The starting design is a 93-residue minibinder that lies edge to edge with a strand of its target, a phage ABA sandwich domain-containing protein from Paenibacillus.

Target sequence: MTPEDILDSELENLNYAVALEVFEYQPDKHRSGRFLRGNTSFYPRDYSRDVHAAFDVVKEMKKKGWLFILNNEGERWEATFYRDEKKSINVVDVTAESAICKAALLAVLEEE

Starting design: MLRVRARLTPGGALLLASLEDDDGSMIKALNPGSGRFDAGDFVIEASRRRDDDGRPAWRVAIRPRDAAPADAEVIVVTARNPEVDVTVPPRPR

Predicted structure:
Amino acid sequence: MTPEDILDSELENLNYAVALEVFEYQPDKHRSGRFLRGNTSFYPRDYSRDVHAAFDVVKEMKKKGWLFILNNEGERWEATFYRDEKKSINVVDVTAESAICKAALLAVLEEE
Amino acid sequence: MLRVRARLTPGGALLLASLEDDDGSMIKALNPGSGRFDAGDFVIEASRRRDDDGRPAWRVAIRPRDAAPADAEVIVVTARNPEVDVTVPPRPR
Repeated sequence: MTPEDILDSELENLNYAVALEVFEYQPDKHRSGRFLRGNTSFYPRDYSRDVHAAFDVVKEMKKKGWLFILNNEGERWEATFYRDEKKSINVVDVTAESAICKAALLAVLEEE
Repeated sequence: MLRVRARLTPGGALLLASLEDDDGSMIKALNPGSGRFDAGDFVIEASRRRDDDGRPAWRVAIRPRDAAPADAEVIVVTARNPEVDVTVPPRPR
């Protein structure tokens, strides 16, 4: 997954990517688009559209050691994950949820 | 010195990566909207434009914080030239 793929992704694709790369859930090989939880499976939450779900992403990134800032600038939202002033990921998008998801994915990609 | 890599995505977003003297990196993504931000001792201003064919483009102005805006290094990324890499020196005097 490239930075361009993340930035240009449709929202449904962001939800799957966040579940896979941020939460590191195990994909269910038998049920496409789902993840394993014990002996059951589940669909990813709507991280890119539901603000409650988006903040689960923020909490997970905090467990990974990332600090977080969310700003509103007019009709845009700016999500920033950073570890110190020297390493930061910042995404401006039309919704807070999409900005959070894209910033989180870019941050995880930068760690690789 | 500030090294800046600006890239236009197929979807029209701007991806900026900057590195100041091996001391740090910043990744900035703008989609949509223009933005102004700091990169160490530098200021970067990005504004969304359209090229002659009406497709998304971006103008990126980079300058040391204490330099006048007119002295900024300006780059443009377009669909025909979607990636530009520049190095901007600090203010010498």

The binder's third strand pairs, through the backbones of Ile27, Ala29 and the loop residue Asn31, with target Ser88, Asn90 and Val92, while binder Lys28 forms a salt bridge with target Glu78. Alongside, binder Arg7, Thr9 and Leu15 meet a target helix bearing Pro3, Glu4, Leu7 and Asp8. All structures and binding outcomes here are computational estimates, and none has been measured. Each trial modifies the best design so far, called the incumbent.

The first trial, M26W, improves predicted affinity for the target. On the binder's third strand, methionine and tryptophan alike only graze target Ser88, so the contacts do not explain the gain. Trp26 is carried forward.

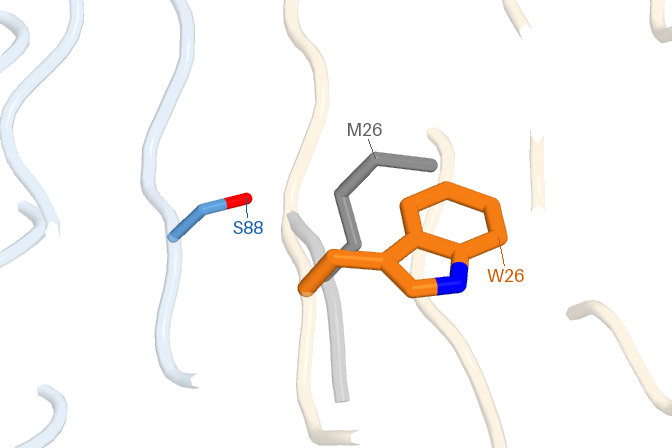
M26W beside target Ser88, with the old side chain in gray, the new one in orange and the target in blue. The close-ups each come from a single predicted structure, whose polar contacts are dashed; the description keeps to bonds found in a majority of the models.

Calculations indicate that A29Y disfavors complex formation. Binder Ala29 rests against target Leu7 from within the paired strand. Tyrosine keeps that contact and the backbone hydrogen bonds, and also reaches target Val91, but its ring may crowd the space between helix and strand. Alanine stays.

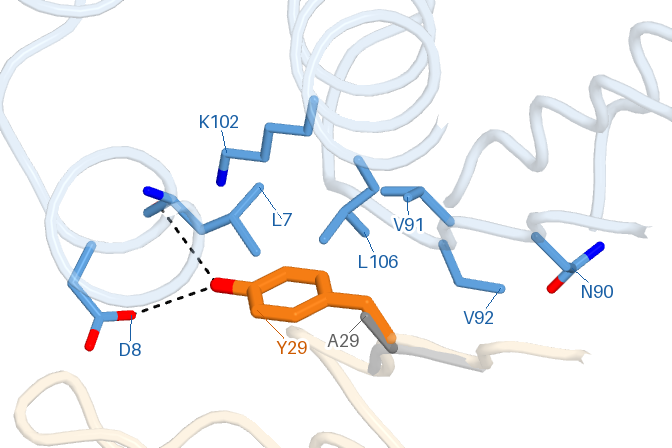
A29Y among target residues including Leu7, Asn90, Val91 and Val92.

For the variant with L15F, D23W and G33E, predicted affinity declines sharply. On the binder's second strand, Phe15 adds target Pro3 to the Leu7 contact. In its loops, Trp23 gives up a faint contact with target Lys86, Glu33 only brushes target Arg76, as glycine does, and Pro32 leaves target Asp93. No single substitution can be blamed, and the incumbent stands.

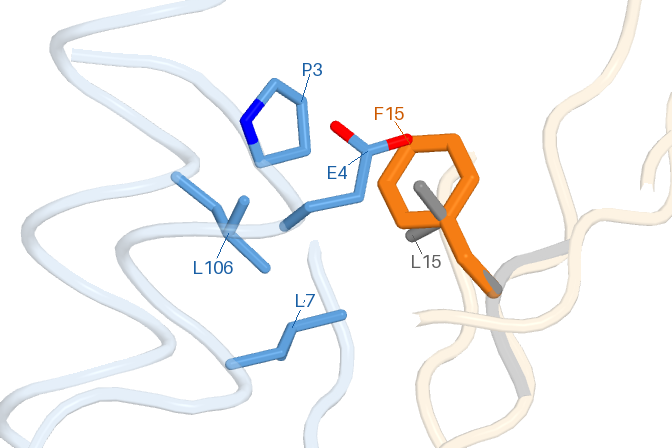
L15F with target Pro3, Glu4, Leu7 and Leu106.

As a result of G11N, W26T and A29W, much of the predicted affinity is lost. The variant cannot be placed reliably on the target, so its contacts are unknown. Crowding at binder position 29 would agree with the tyrosine result, but Trp26 is also gone, as is the loop glycine whose backbone bonds to target Asp8. None is kept.

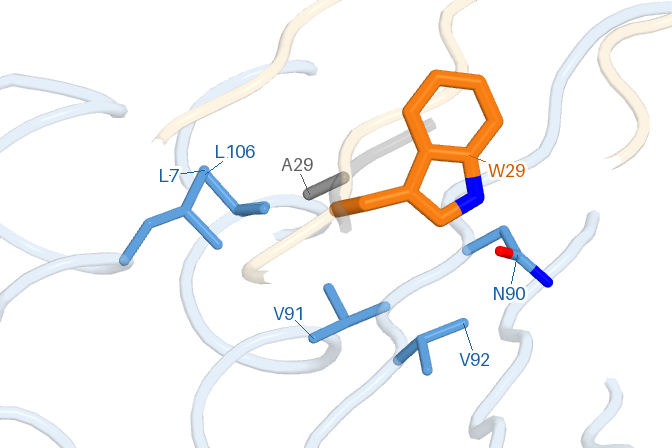
A29W with target Leu7, Asn90, Val91, Val92 and Leu106.

Combining L15M, D23F and S25D leaves predicted affinity about as it is. Binder Met15 touches target Pro3 as well as Leu7, while Phe23 finds no lasting partner. In the same loop as Phe23, Asp25 preserves serine's backbone bonds to target Lys86 and Ser88 but brings a negative charge near target Glu110. The effects may be small or may cancel, and the incumbent is unchanged.

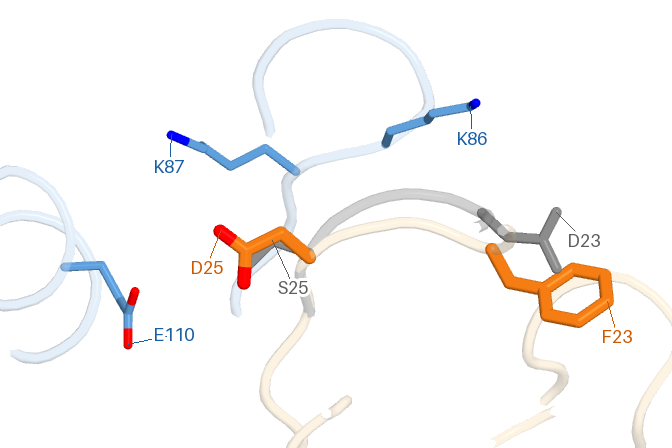
S25D and D23F near target Lys86, Lys87 and Glu110.

By calculation, N31V strongly disfavors complex formation. Binder Asn31, just past the third strand, shares a backbone hydrogen bond with target Val92, whereas the valine variant has no dependable pose. Valine could in principle make the same bond, so its branched, nonpolar side chain may be ill suited to the loop's shape or surroundings. Asn31 remains.

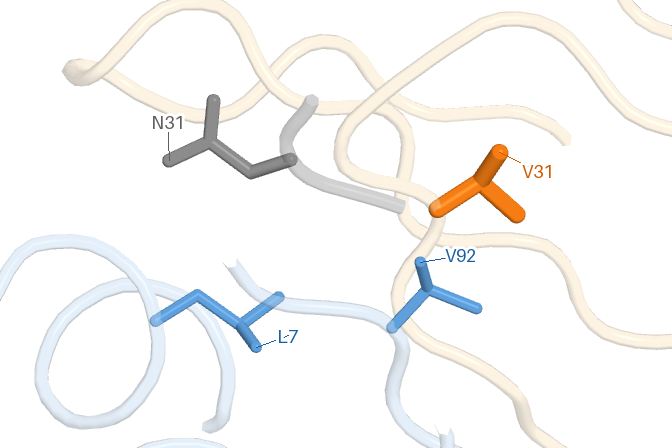
N31V laid onto the earlier design's pose, beside target Leu7 and Val92.

For the variant with G11R, A17R and L30F, predicted affinity improves. Binder Arg11 retains the loop's backbone bond to target Asp8, adds hydrogen bonding and packing there, and forms a salt bridge with target Glu10. On the second strand, Arg17 pairs with target Glu110, where alanine has no steady partner. Binder Phe30, like leucine, lies against target Val92. Complementing the acidic residues is a plausible source of the gain, though the trial does not separate the substitutions. All three enter the incumbent.

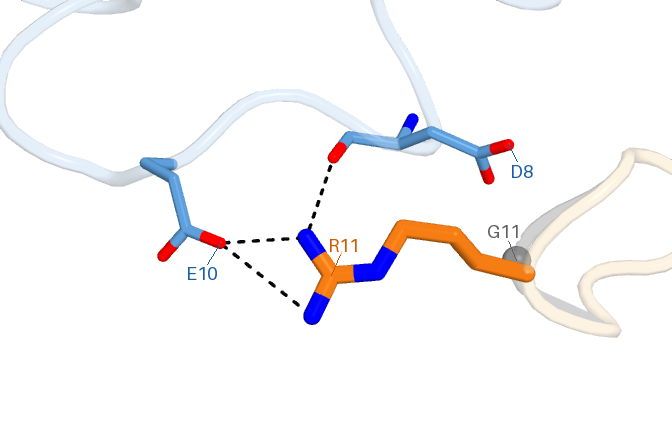
G11R with target Asp8 and Glu10.

With L15V, D21Q and A29V, a large share of computed affinity is lost. The shorter binder Val15 scarcely reaches target Leu7, Val29 adds contact with target Val91, and loop position 21 remains without a stable contact. Binder Phe30 and Pro32 also part from target Val92 and Asp93, respectively. Poorer cover of the helix and crowding at the strand could both contribute, and the set is dropped.

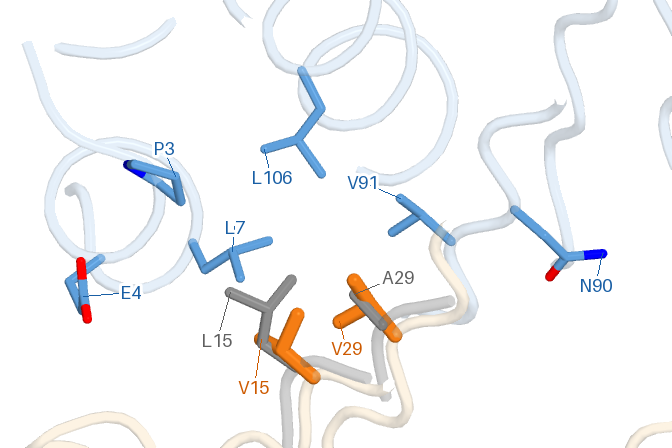
A29V and L15V with target residues including Pro3, Leu7 and Val91.

P10H leaves expected affinity essentially unchanged. Proline in this binder loop skims target Glu4 and Asp8, while histidine makes a backbone hydrogen bond to Asp8. Such a bond may gain little over one with water, and the incumbent keeps Pro10.

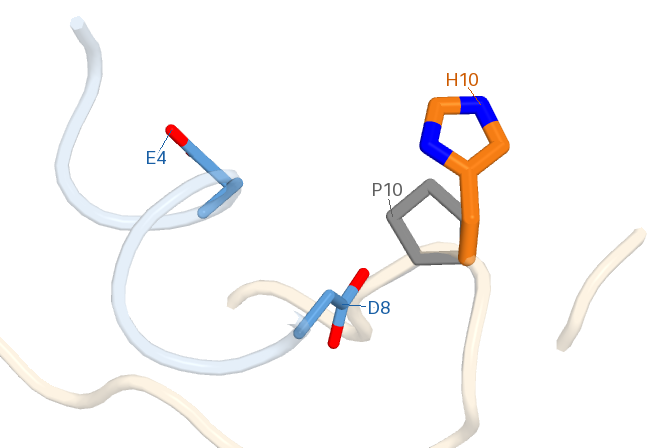
P10H beside target Glu4 and Asp8.

Calculations indicate that P32E favors complex formation. Binder Pro32, in the loop after the third strand, contacts target Arg76, Val92, Asp93 and Val94. Glutamate retains only Val94, but the neighboring binder Asn31 now lies against target Lys102 and hydrogen-bonds to it. Removing proline's constraint may let the loop settle more favorably, since glutamate itself forms no salt bridge. Glu32 is adopted.

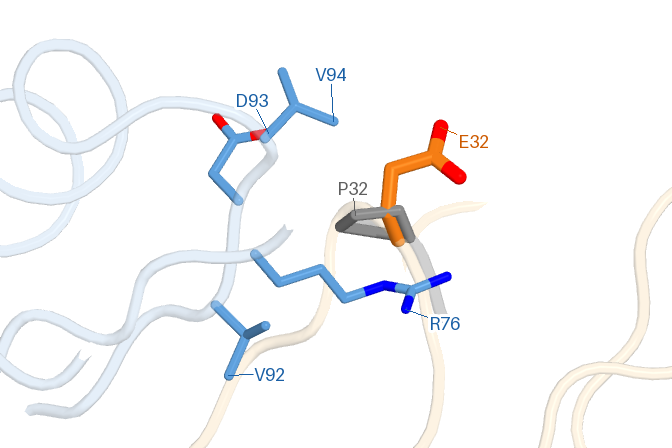
P32E with target Arg76, Val92, Asp93 and Val94.

For the L15R variant, modelled affinity declines. Arginine maintains the contact with target Leu7 and extends to Pro3, but both are nonpolar and probably compensate poorly for the water stripped from a charged group. The incumbent retains Leu15.

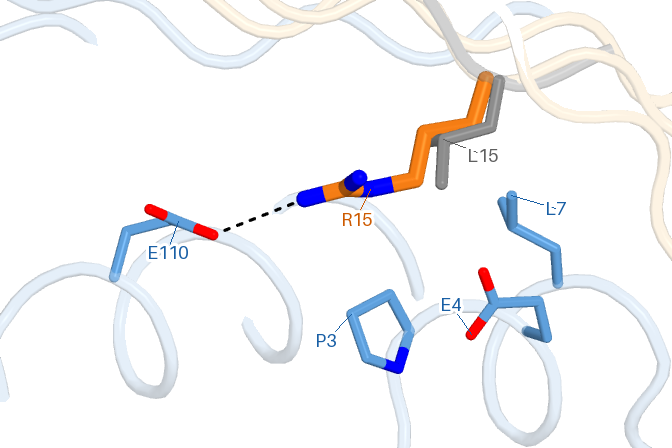
L15R with target Pro3, Glu4, Leu7 and Glu110.

As a result of D23M, K28Q and F30L, predicted affinity is lost. Binder Gln28 still hydrogen-bonds to target Asn90 but cannot replace lysine's salt bridge with Glu78. Binder Leu30 hardly meets target Val92, and Met23 loses a marginal contact with target Lys86. Binder Asn31 also trades its bonds to target Leu7 and Lys102 for one to Asp93. The missing salt bridge is a reasonable suspect, though it is not isolated, and the incumbent stands.

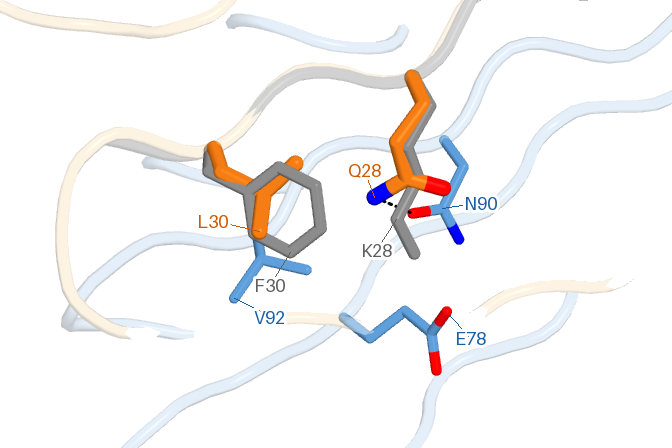
K28Q and F30L with target Glu78, Asn90 and Val92.

G24W improves predicted affinity for the target. In the loop before the binder's third strand, glycine only grazes target Lys86. Tryptophan lies across target Lys87, Ile89 and Glu110, and its backbone bonds to Lys87. Binder Asp23 gains a salt bridge with that lysine, while Ser25 loses its backbone bond to target Lys86. The broad indole probably helps by covering nonpolar surface beyond glycine's reach. Trp24 joins the incumbent.

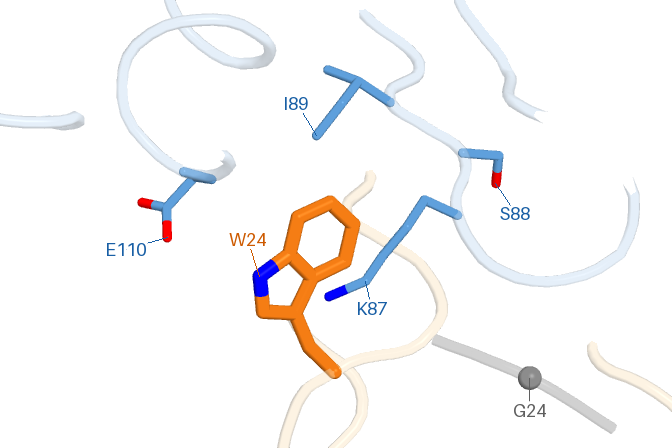
G24W, with the old binder laid onto the new pose, beside target Lys87, Ser88, Ile89 and Glu110.

W26N is calculated to disfavor complex formation strongly. Asparagine hydrogen-bonds to target Ser88, which tryptophan merely brushes, yet binder Asp23 loses its salt bridge with target Lys87, and binder Lys28 its polar links to target Glu78 and Asn90. Asparagine is a poor strand former, so tryptophan may serve by holding this segment in shape. Trp26 stays.

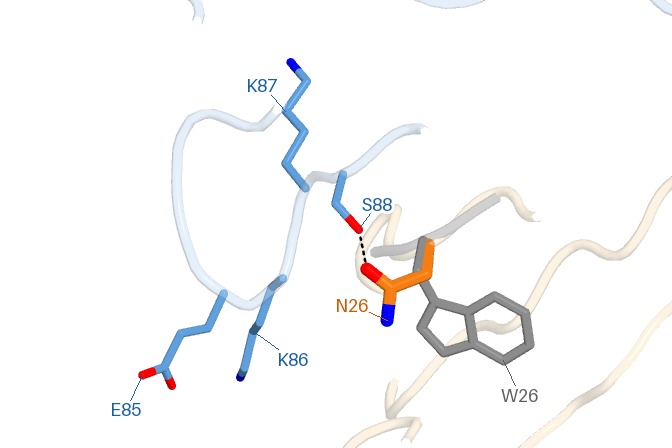
W26N with target Glu85, Lys86, Lys87 and Ser88.

For the G33R variant, predicted affinity declines steeply. Where the binder's loop glycine lightly touches target Arg76, arginine lies against Arg76 and Val94 and bonds to the backbone of target Glu75. At the strand's other end, however, binder Asp23 and Trp24 release target Lys87, and their loop shifts its contacts toward Lys86. The added contacts may come at the cost of the overall fit. Gly33 is retained.

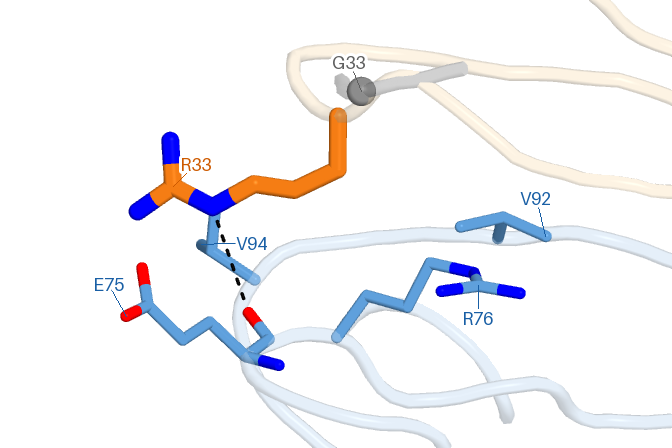
G33R with target Glu75, Arg76, Val92 and Val94.

With L15I, computed affinity is neither appreciably gained nor lost. Isoleucine keeps leucine's contact with target Leu7 and adds Pro3 and Glu4. A nonpolar side chain of equal size appears to serve about equally well, and the incumbent keeps leucine.

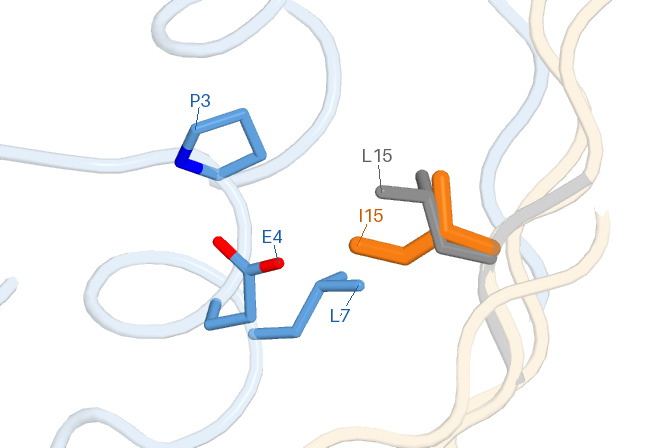
L15I against target Pro3, Glu4 and Leu7.

I27Y greatly weakens predicted affinity. Binder Tyr27 preserves the strand pairing and the contacts with target Ile89 and Glu110, and even hydrogen-bonds to the latter. Farther along, binder Asn31 loses target Lys102, which suggests that accommodating the larger ring disturbs how the strand sits. Ile27 remains.

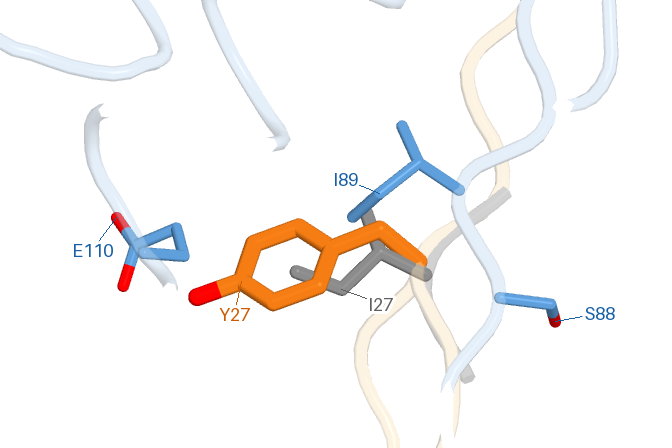
I27Y with target Ser88, Ile89 and Glu110.

Calculations indicate that A29L strongly disfavors complex formation. Leucine keeps the backbone bonds and reaches target Val91, but binder Thr9 loses its packing against target Glu4 and Leu7, and binder Ala13 also leaves Leu7. Extra bulk seems to lever the binder off the helix, consistent with the losses in every variant that enlarges this position. Ala29 is kept.

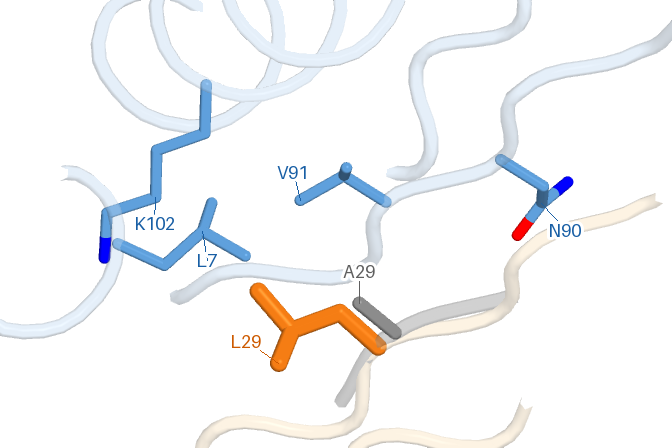
A29L among target Leu7, Asn90, Val91 and Lys102.

For the A13G variant, expected affinity declines. Alanine on the binder's second strand rests against target Leu7, which glycine scarcely reaches. Binder Leu15 picks up target Pro3 and Glu4, while binder Asn31 exchanges target Lys102 for Asp93. Both the missing methyl group and a more flexible strand may contribute, and Ala13 stays.

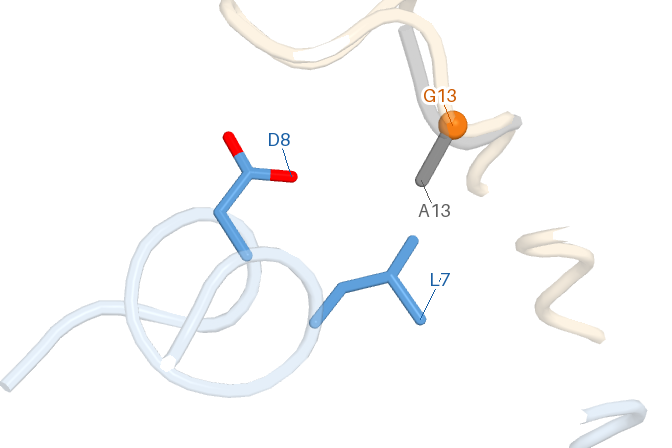
A13G beside target Leu7 and Asp8.

The best design of the series carries G11R, A17R, G24W, M26W, L30F and P32E. Its predicted binding ranks far above that of the starting design, and its interface is modelled with confidence.

Final design: MLRVRARLTPRGALLLRSLEDDDWSWIKAFNEGSGRFDAGDFVIEASRRRDDDGRPAWRVAIRPRDAAPADAEVIVVTARNPEVDVTVPPRPR

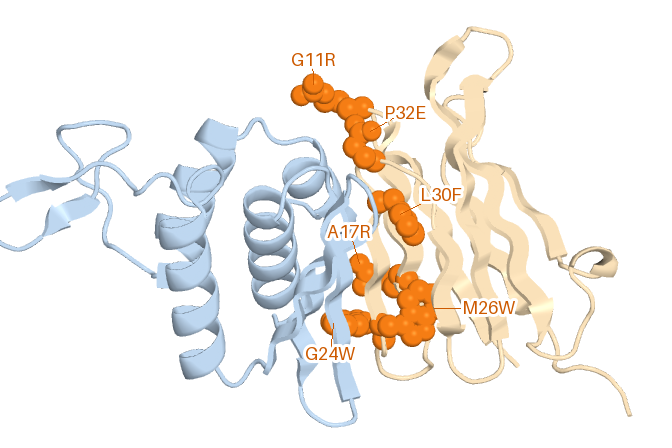
The final complex, with the target in pale blue, the binder in pale orange and the side chains that differ from the start as orange spheres.

The predictions favor a binder that pairs its backbone with the target strand from Ser88 to Val92 while covering Leu7 on the adjacent helix. On the binder, that means isoleucine at 27 against target Ile89, a small alanine at 29, and asparagine at 31 within reach of target Lys102. Ala13 and a medium-sized nonpolar residue at 15, leucine or isoleucine, add to the cover of the helix. Tryptophan is favored at 24 for direct packing and at 26 for what seems to be structural support, and glutamate is preferred to proline at 32.

Around this center, the favored design matches charges, setting binder Arg7, Arg11, Arg17 and Lys28 against target Glu4, Glu10, Glu110 and Glu78, respectively, and it lays Phe30 on target Val92, although none of these is tested alone. The predictions argue against larger side chains at binder position 29, tyrosine at 27, valine at 31, asparagine at 26, arginine at 15 or 33, and glycine at 13. Several of these add a local contact while undoing others, so a substitution is best judged by how the whole binder sits afterward.